The target was a gamma-glutamylcyclotransferase AIG2-like domain-containing protein from Clostridia.

Target sequence: MKKLFVYGTLMRGFENYNKYLKDKVKEIKKGYTYGNLYHLIRESCPALIEGKEKIWGEIITFYDDGNVLSSIDELELYFGDKHEIMYLREKREVFYENGEKEYIDVYVYKKDIKREPHIYIETGDWRTFLLKR

Starting binder sequence: SKEARKEFYKKLAHMAENARYVKRKAKETDDKDDKKMRKDKVKIILRFMLDLIKDYKDSITDEDKKEAERIIEELKKD

Structure prediction before any mutation:
Amino acid sequence: MKKLFVYGTLMRGFENYNKYLKDKVKEIKKGYTYGNLYHLIRESCPALIEGKEKIWGEIITFYDDGNVLSSIDELELYFGDKHEIMYLREKREVFYENGEKEYIDVYVYKKDIKREPHIYIETGDWRTFLLKR
Amino acid sequence: SKEARKEFYKKLAHMAENARYVKRKAKETDDKDDKKMRKDKVKIILRFMLDLIKDYKDSITDEDKKEAERIIEELKKD
Repeated sequence: MKKLFVYGTLMRGFENYNKYLKDKVKEIKKGYTYGNLYHLIRESCPALIEGKEKIWGEIITFYDDGNVLSSIDELELYFGDKHEIMYLREKREVFYENGEKEYIDVYVYKKDIKREPHIYIETGDWRTFLLKR
Repeated sequence: SKEARKEFYKKLAHMAENARYVKRKAKETDDKDDKKMRKDKVKIILRFMLDLIKDYKDSITDEDKKEAERIIEELKKD
């Protein structure tokens, strides 16, 4: 059993959830972590960086036969600690709706956001941001 | 400085190695969507390699820049 906090294209209802996760999920719960959230215009995906705002997403518990998390790492261009190209996967404090917390793997954007065309997401909620387009 | 130039080459080599790996995975899949996704990821890595050249412009020589650009051009080829 593996667990991820996801806030973008890996959330239920998005293409990468369907491709990597849908047939392997045990449980999905709404949750949040703290940071700042941006939409990357060229990549059409969100970037989470350090910050103090609530960033909404999903806590996904899934069965990993040895290939699921590694496939998602490749999707995120994460090739190991301190060798990240775009995202680093690291344990972050994640909160359930009931206030319970857990340290859960999160993909964190490691490039300079100022270098990319982007939109700041004040609500911290990428799903809602996309629906308001 | 010598330290900044060494750091440039370490980062460049790592990005190039990862781009080659992703290119190999793109060739190994028969799924057209997977192949396109991986080709798009290679393009992202190449753009970040260009950014690396800009970030280190004051720490590398013109020869270093040309070598890095040559590596990027080779990686663009199928």

All structures and binding effects described here were inferred by computation, not observed in experiments.

## Step 1: S1→N/K10→E

The binder mutations S1→N/K10→E were strongly disfavored by the calculation. Neither S1, at the amino terminus, nor K10, in helix 1, had a stable contact with the target, yet the variant could not be placed reliably. The contacts did not explain the loss, and the two mutations could not be assessed separately. The starting design remained the template, the best design so far.

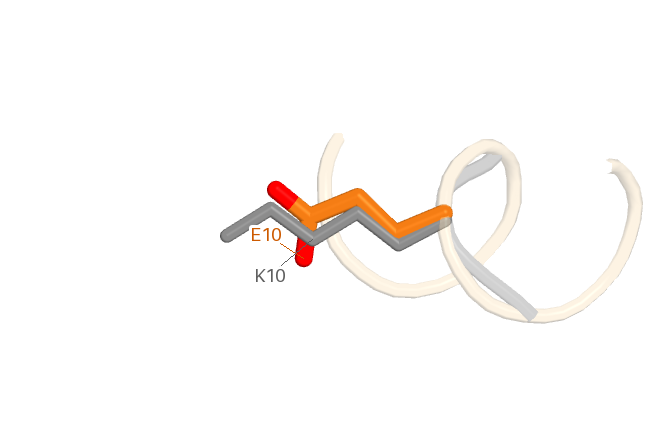
Binder K10→E is superimposed on the template's pose, with the old side chain gray and the new one orange; target residues, blue in close-ups, are too distant to appear. In every panel, a dashed line is a polar contact in that particular model; the description keeps to bonds found in a majority of the models.

## Step 2: I45→V

With I45→V in binder helix 2, the modelled interface deteriorated. I45 had rested against L77 in a target loop, and the valine variant had no dependable binding pose. Valine retains the branching of isoleucine but is one carbon smaller, so it may have reached this hydrophobic partner less well. I45 was kept.

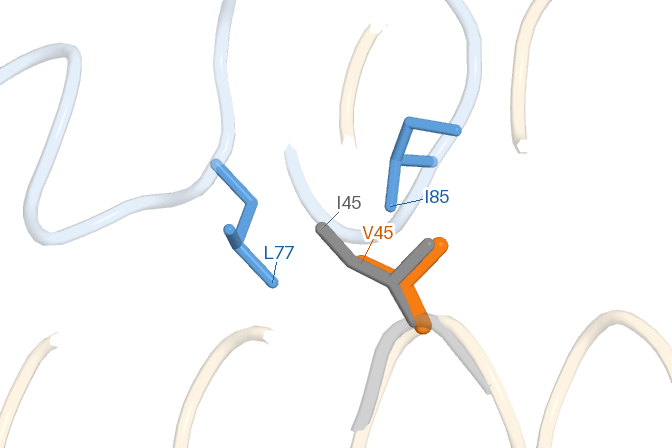
Binder I45→V is shown beside target L77 and I85.

## Step 3: R47→A/F48→K

The calculation heavily disfavored R47→A/F48→K in helix 2. Binder R47 had formed salt bridges with target E43 and E116, while binder F48 lay against target I85, M86 and K111. No convincing complex was obtained for the variant. Removing the charge pairs and putting a charge on a largely nonpolar patch were both plausible causes, although their shares were unresolved. The template was unchanged.

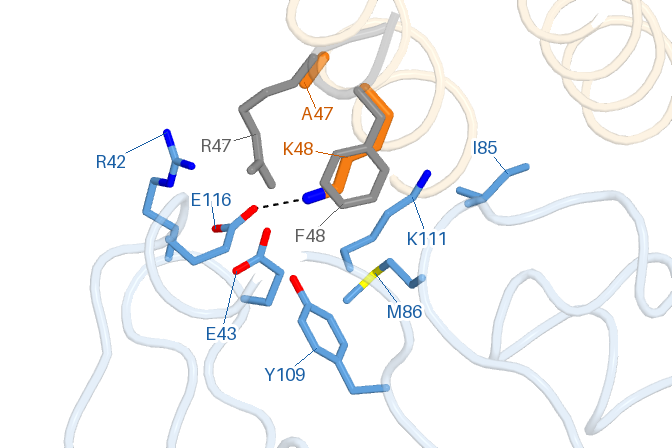
Binder R47→A/F48→K is shown with target R42, E43, I85, M86, K111 and E116.

## Step 4: D51→N

D51→N in helix 2 left the modelled interface about as good as before. Binder D51 had formed a salt bridge with target R115, but also sat near the negative charge of target E116. Asparagine stayed against R115 and hydrogen-bonded to it. The neutral amide apparently gave up an attraction and a repulsion of similar weight. The template retained D51.

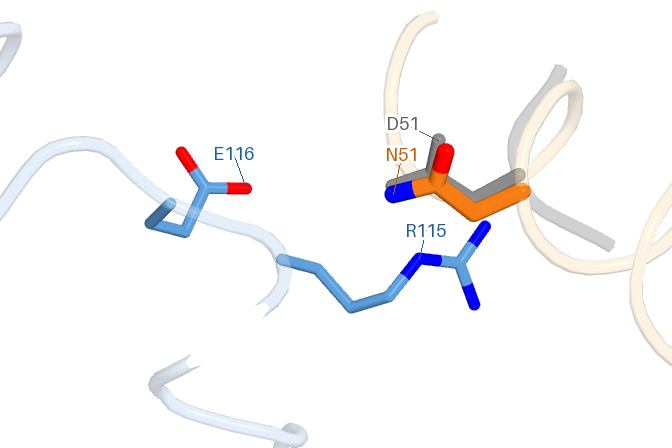
Binder D51→N is shown beside target R115 and E116.

## Step 5: R47→K

The helix 2 mutation R47→K was disfavored by the calculation. Although lysine preserved the positive charge that had paired with target E43 and E116, the binder's placement became uncertain. Arginine's broad guanidinium group may have spanned the two carboxylates and lain against target R42 more effectively, at least in this template. The mutation was not adopted.

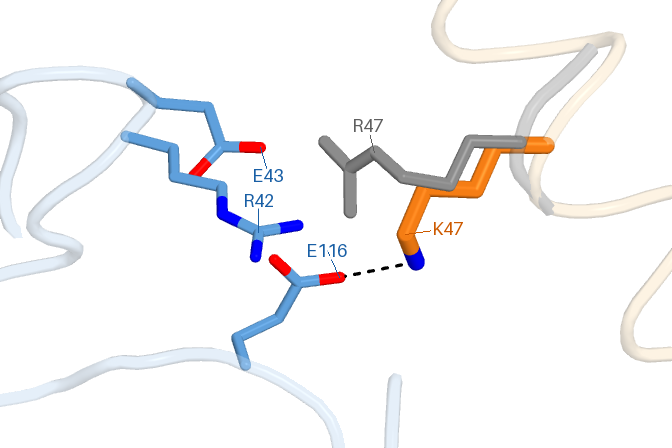
Binder R47→K is shown among target R42, E43 and E116.

## Step 6: R38→E/D51→E

The modelled interface deteriorated sharply with R38→E/D51→E, both in helix 2. Binder R38 had paired with target E74, and binder D51 with target R115; the variant yielded no reliable pose. Charge reversal at position 38 would be expected to repel E74, and the longer acid at position 51 could have fitted poorly near target E116. Neither effect was isolated, and both mutations were discarded.

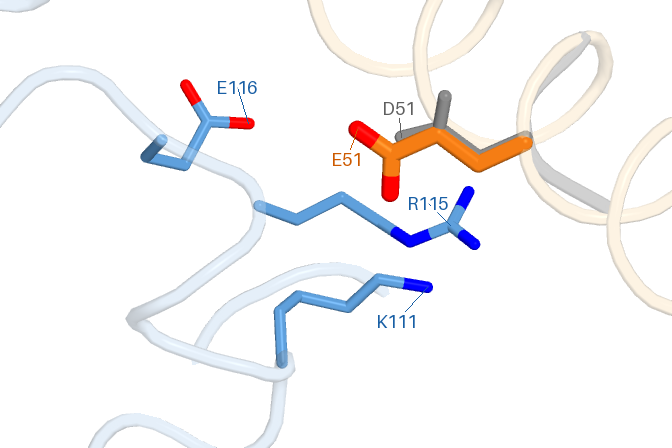
Binder D51→E is overlaid on the template's pose near target K111, R115 and E116.

## Step 7: H14→R/R47→K

Combining H14→R/R47→K produced a variant that the calculation strongly disfavored. Binder H14, in helix 1, had lain against target H83 and hydrogen-bonded to its backbone, while binder R47 held target E43 and E116. The new complex was too uncertain to interpret. Because the loss exceeded that from R47→K alone, the long, charged arginine at position 14 probably added a penalty in this combination. The template stayed the same.

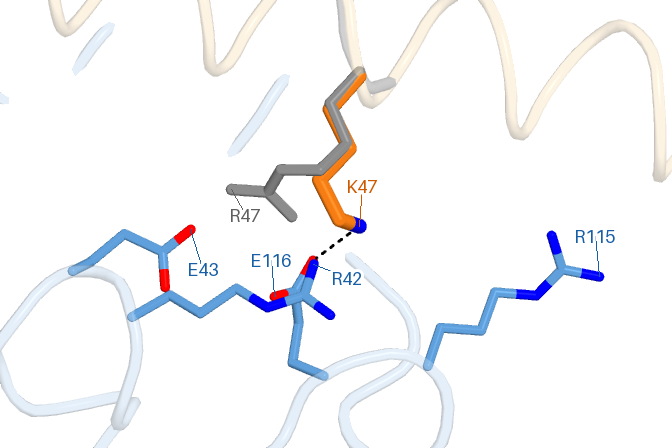
The binder's R47→K mutation is shown with target R42, E43, R115 and E116.

## Step 8: V42→L

V42→L in binder helix 2 was neither favored nor disfavored. Neither side chain engaged the target consistently, which was in keeping with tolerance of a modest hydrophobic enlargement. Elsewhere, binder Y21 gained a hydrogen bond to target E74 and binder I44 met target E43, without a net predicted benefit. V42 was retained.

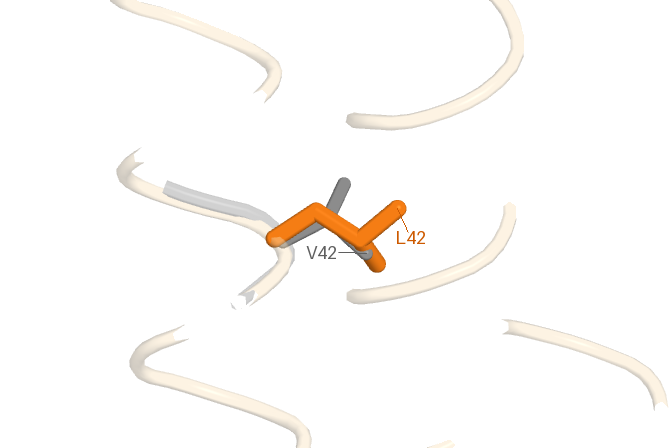
Binder V42→L is shown with no target residue near enough to be drawn.

## Step 9: D51→Y

With D51→Y in helix 2, the modelled interface improved. Tyrosine gave up the salt bridge to target R115 but lay against both R115 and E116. It hydrogen-bonded to target R42 and E116, and made backbone-mediated hydrogen bonds with R115. Simply removing the charge with asparagine had brought no gain, so the benefit probably came from the ring's larger surface and the reach of its hydroxyl group. This variant became the template.

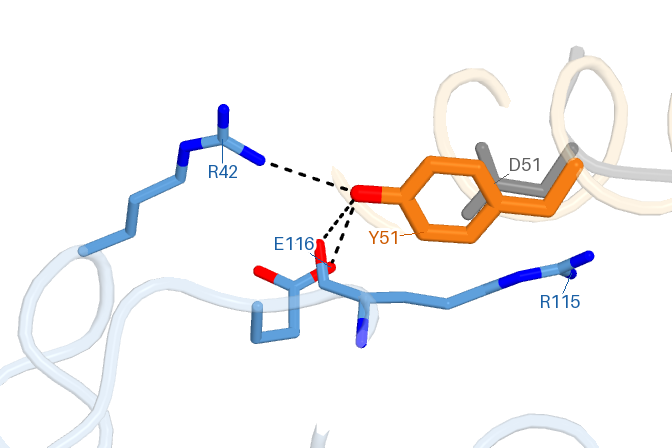
Binder D51→Y is shown among target R42, R115 and E116.

## Step 10: E17→Y

E17→Y in helix 1 was strongly disfavored by the calculation. Binder E17 had no persistent partner on the target, and the tyrosine variant lacked a well-defined binding mode, so direct contacts offered no explanation. The template kept E17.

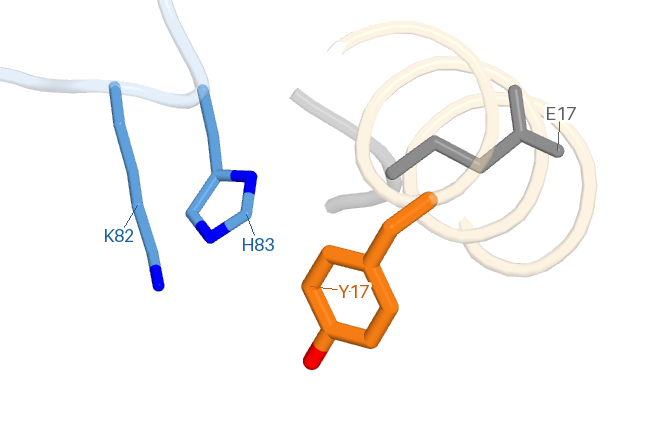
Binder E17→Y is shown near target K82 and H83.

## Step 11: R38→K

After R38→K in helix 2, the modelled interface deteriorated severely. Binder R38 had formed a salt bridge with E74 in a target helix, and the lysine variant could not be positioned with confidence. Positive charge alone thus seemed insufficient. Arginine's greater reach and its ability to offer a carboxylate paired hydrogen bonds may have mattered, and R38 was kept.

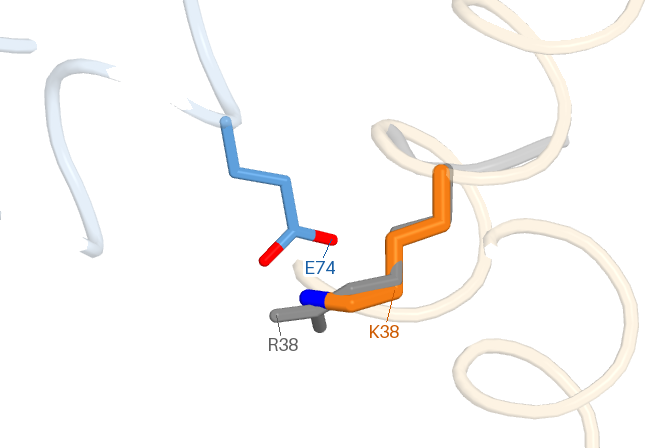
Binder R38→K is superimposed on the template's pose beside target E74.

## Step 12: D34→Q/Y51→K

The calculation disfavored the helix 2 pair D34→Q/Y51→K by a wide margin. Binder D34 had formed a salt bridge with target K19, and binder Y51 had engaged target R42, R115 and E116. No trustworthy pose emerged for the variant. Glutamine removed the charge that complemented K19, while lysine replaced the ring with a positive charge near two target arginines. Either could have contributed, and neither was carried forward.

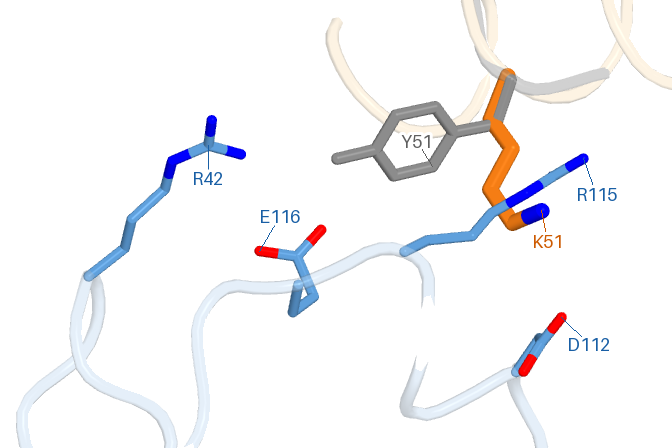
Binder Y51→K is overlaid on the template's pose with target R42, D112, R115 and E116.

## Step 13: N18→I

N18→I in helix 1 was favored by the calculation. Binder N18 had touched target F79, whereas isoleucine contacted both F79 and I85. A branched hydrocarbon probably suited these nonpolar loop residues better than a polar amide did. Binder Y21 also gained a hydrogen bond to target E74, although that bond had appeared in step 8 without an overall gain. I18 joined Y51 in the template.

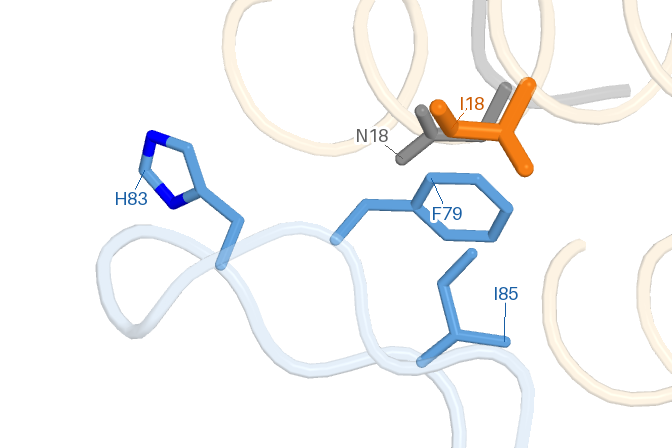
Binder N18→I is shown with target F79, H83 and I85.

## Step 14: K10→E/K54→D

The modelled interface improved with K10→E/K54→D. In helix 2, binder K54 had only grazed target R115, whereas aspartate formed a salt bridge with it. In helix 1, binder position 10 went from no stable contact to a marginal one with target H83. Binder I44 meanwhile lost its contact with target L77.

The new charge pair was the more evident explanation, but neither mutation was tested alone. The result also showed that K10→E, part of the disfavored pair in step 1, could be accommodated in another setting. Both mutations entered the template.

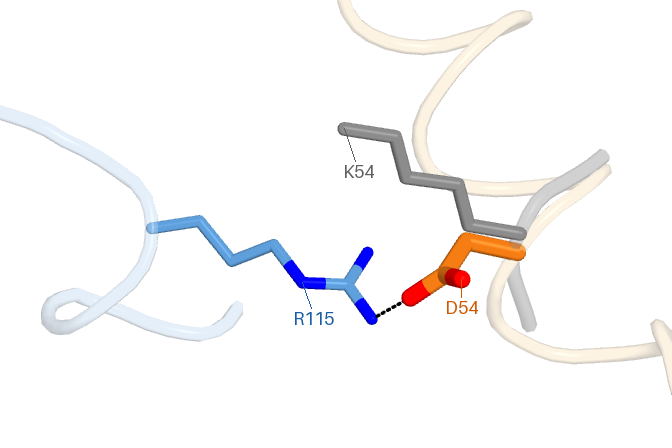
Binder K54→D is shown beside target R115.

## Step 15: Y21→W

The calculation disfavored Y21→W in helix 1. Tryptophan still lay against target E74 and F79, but lacked the hydrogen bond that tyrosine had made to E74. Elsewhere, binder M37 lost contact with target L75, binder I45 met target I85, and binder H14 regained a hydrogen bond to the target H83 backbone that had lapsed in the template. The missing hydroxyl, or a shift caused by the bulkier ring, may have outweighed these gains. Y21 was retained.

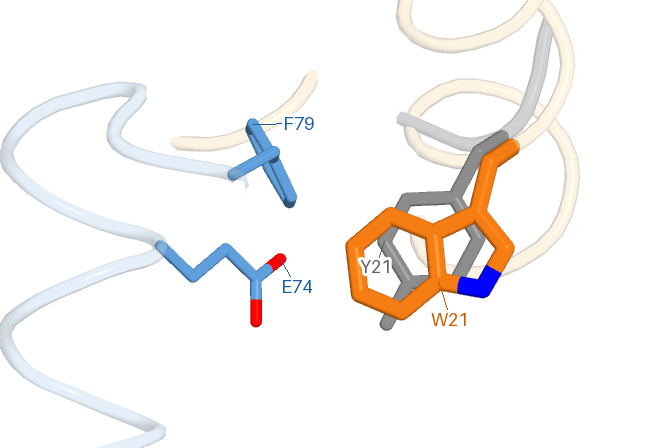
Binder Y21→W is shown against target E74 and F79.

## Step 16: I18→G/Y51→D

With I18→G/Y51→D, the modelled interface deteriorated. Glycine, which has no side chain and tends to destabilize helices, scarcely reached target F79 and I85. Aspartate restored the salt bridge to target R115, but replaced tyrosine's contacts with target E116 by a close approach of like charges. Binder Y21 lost its hydrogen bond to target E74 and binder M37 left target L75, although binder H14 bonded to the target H83 backbone. Both mutations removed previously favored residues and plausibly shared the cost. The template was unchanged.

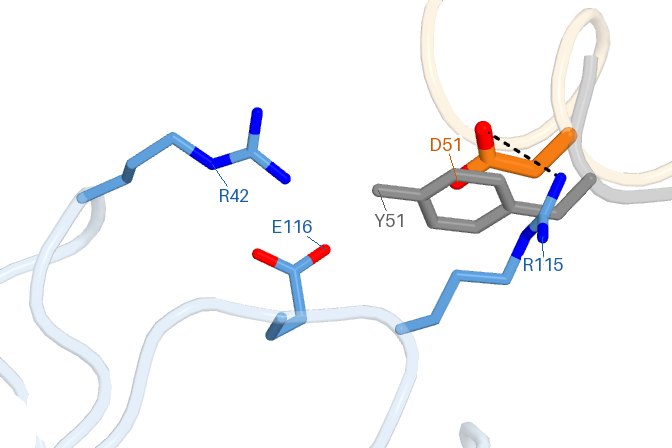
Binder Y51→D is shown among target R42, R115 and E116.

## Step 17: R47→P/F48→W

R47→P/F48→W in helix 2 was heavily disfavored by the calculation. Proline still touched target R42, but lost the salt bridges to target E43 and E116 and may have distorted the helix. Tryptophan kept the contact with target K111 and hydrogen-bonded to E116, but no longer met target M86. Binder Y51 also lost its hold on E116, and binder M37 left target L75, while the bond from binder H14 to target H83 returned. The damage could not be assigned to one mutation, and both were dropped.

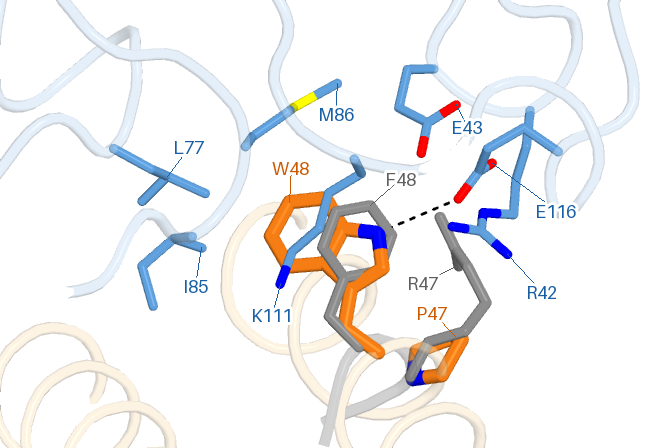
Binder R47→P/F48→W is shown with target R42, E43, L77, I85, M86, K111 and E116.

## Step 18: R47→K

On the current template, R47→K was essentially neutral in the calculation. Lysine maintained the salt bridges with target E43 and E116; it no longer rested against target R42, though it stayed near that like charge. Binder I44 regained contact with target L77. The contrast with step 5 suggested that the mutations adopted since then had made the interface less dependent on arginine here. With no gain from the change, the template kept R47.

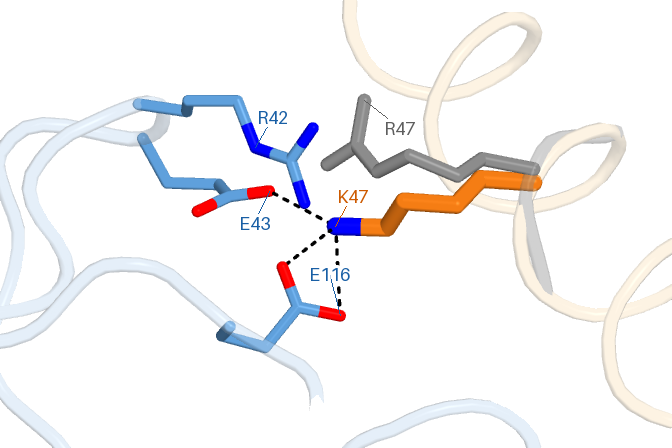
Binder R47→K is shown beside target R42, E43 and E116.

## Step 19: K11→E/Y51→D

The modelled interface deteriorated greatly with K11→E/Y51→D. Binder K11, in helix 1, had leaned on target H83, whereas glutamate found no lasting partner. Binder D51 paired with target R115 but lacked tyrosine's packing and hydrogen bond with target E116. Binder H14 again bonded to the target H83 backbone. Losing tyrosine was probably costly, given step 9, and K11→E may have added to the loss, although it was not tested alone. Neither mutation was kept.

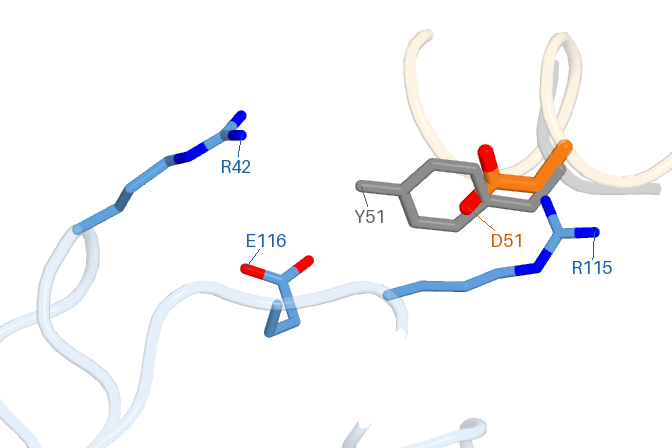
The binder's Y51→D mutation is shown with target R42, R115 and E116.

## Overall result

The best design was the template established in step 14, carrying K10→E/N18→I/D51→Y/K54→D. The calculation strongly favored it over the starting design, and its interface was predicted with confidence.

Final binder sequence: SKEARKEFYEKLAHMAEIARYVKRKAKETDDKDDKKMRKDKVKIILRFMLYLIDDYKDSITDEDKKEAERIIEELKKD

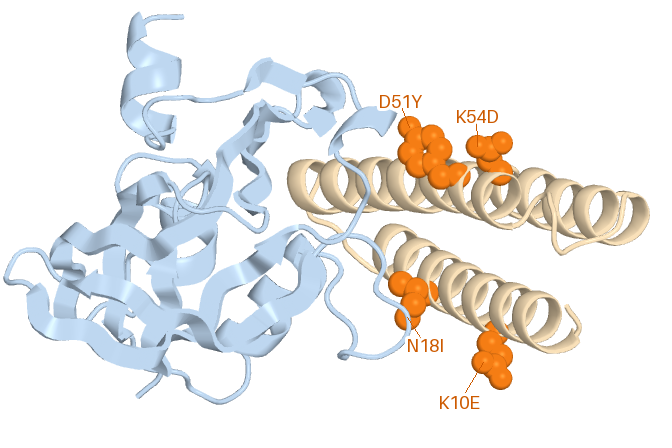
The whole final complex is shown with the target pale blue, the binder pale orange and the side chains that differ from the start as orange spheres.

## What the predictions favored

Against the target's nonpolar residues from L75 to M86, the predictions favored hydrophobic side chains of matching size. Binder I18 covered target F79 and I85, and binder Y21 combined packing on F79 with a hydrogen bond to target E74. On helix 2, binder M37, K41 and I45 lay along target L75 and L77, and binder F48 met target M86 and K111.

Around this patch, they favored complementary charge: arginine at binder position 38 for target E74, a positive residue at 47 for target E43 and E116, and acids at 34 for target K19 and at 54 and 55 for target R115. At binder position 51, which faced both R115 and E116, an uncharged ring able to hydrogen-bond was preferred, with tyrosine the best residue tried.

The single binder mutations to avoid, by these predictions, were shortening I45, enlarging Y21 to tryptophan, exchanging R38 for lysine and, for unexplained reasons, E17→Y. Lysine at 47 was tolerated only in the improved template. Glycine at 18, alanine or proline at 47, lysine or tryptophan at 48, and the replacements of K11, H14 and D34 were disfavored only as members of pairs, so the case against each was less certain.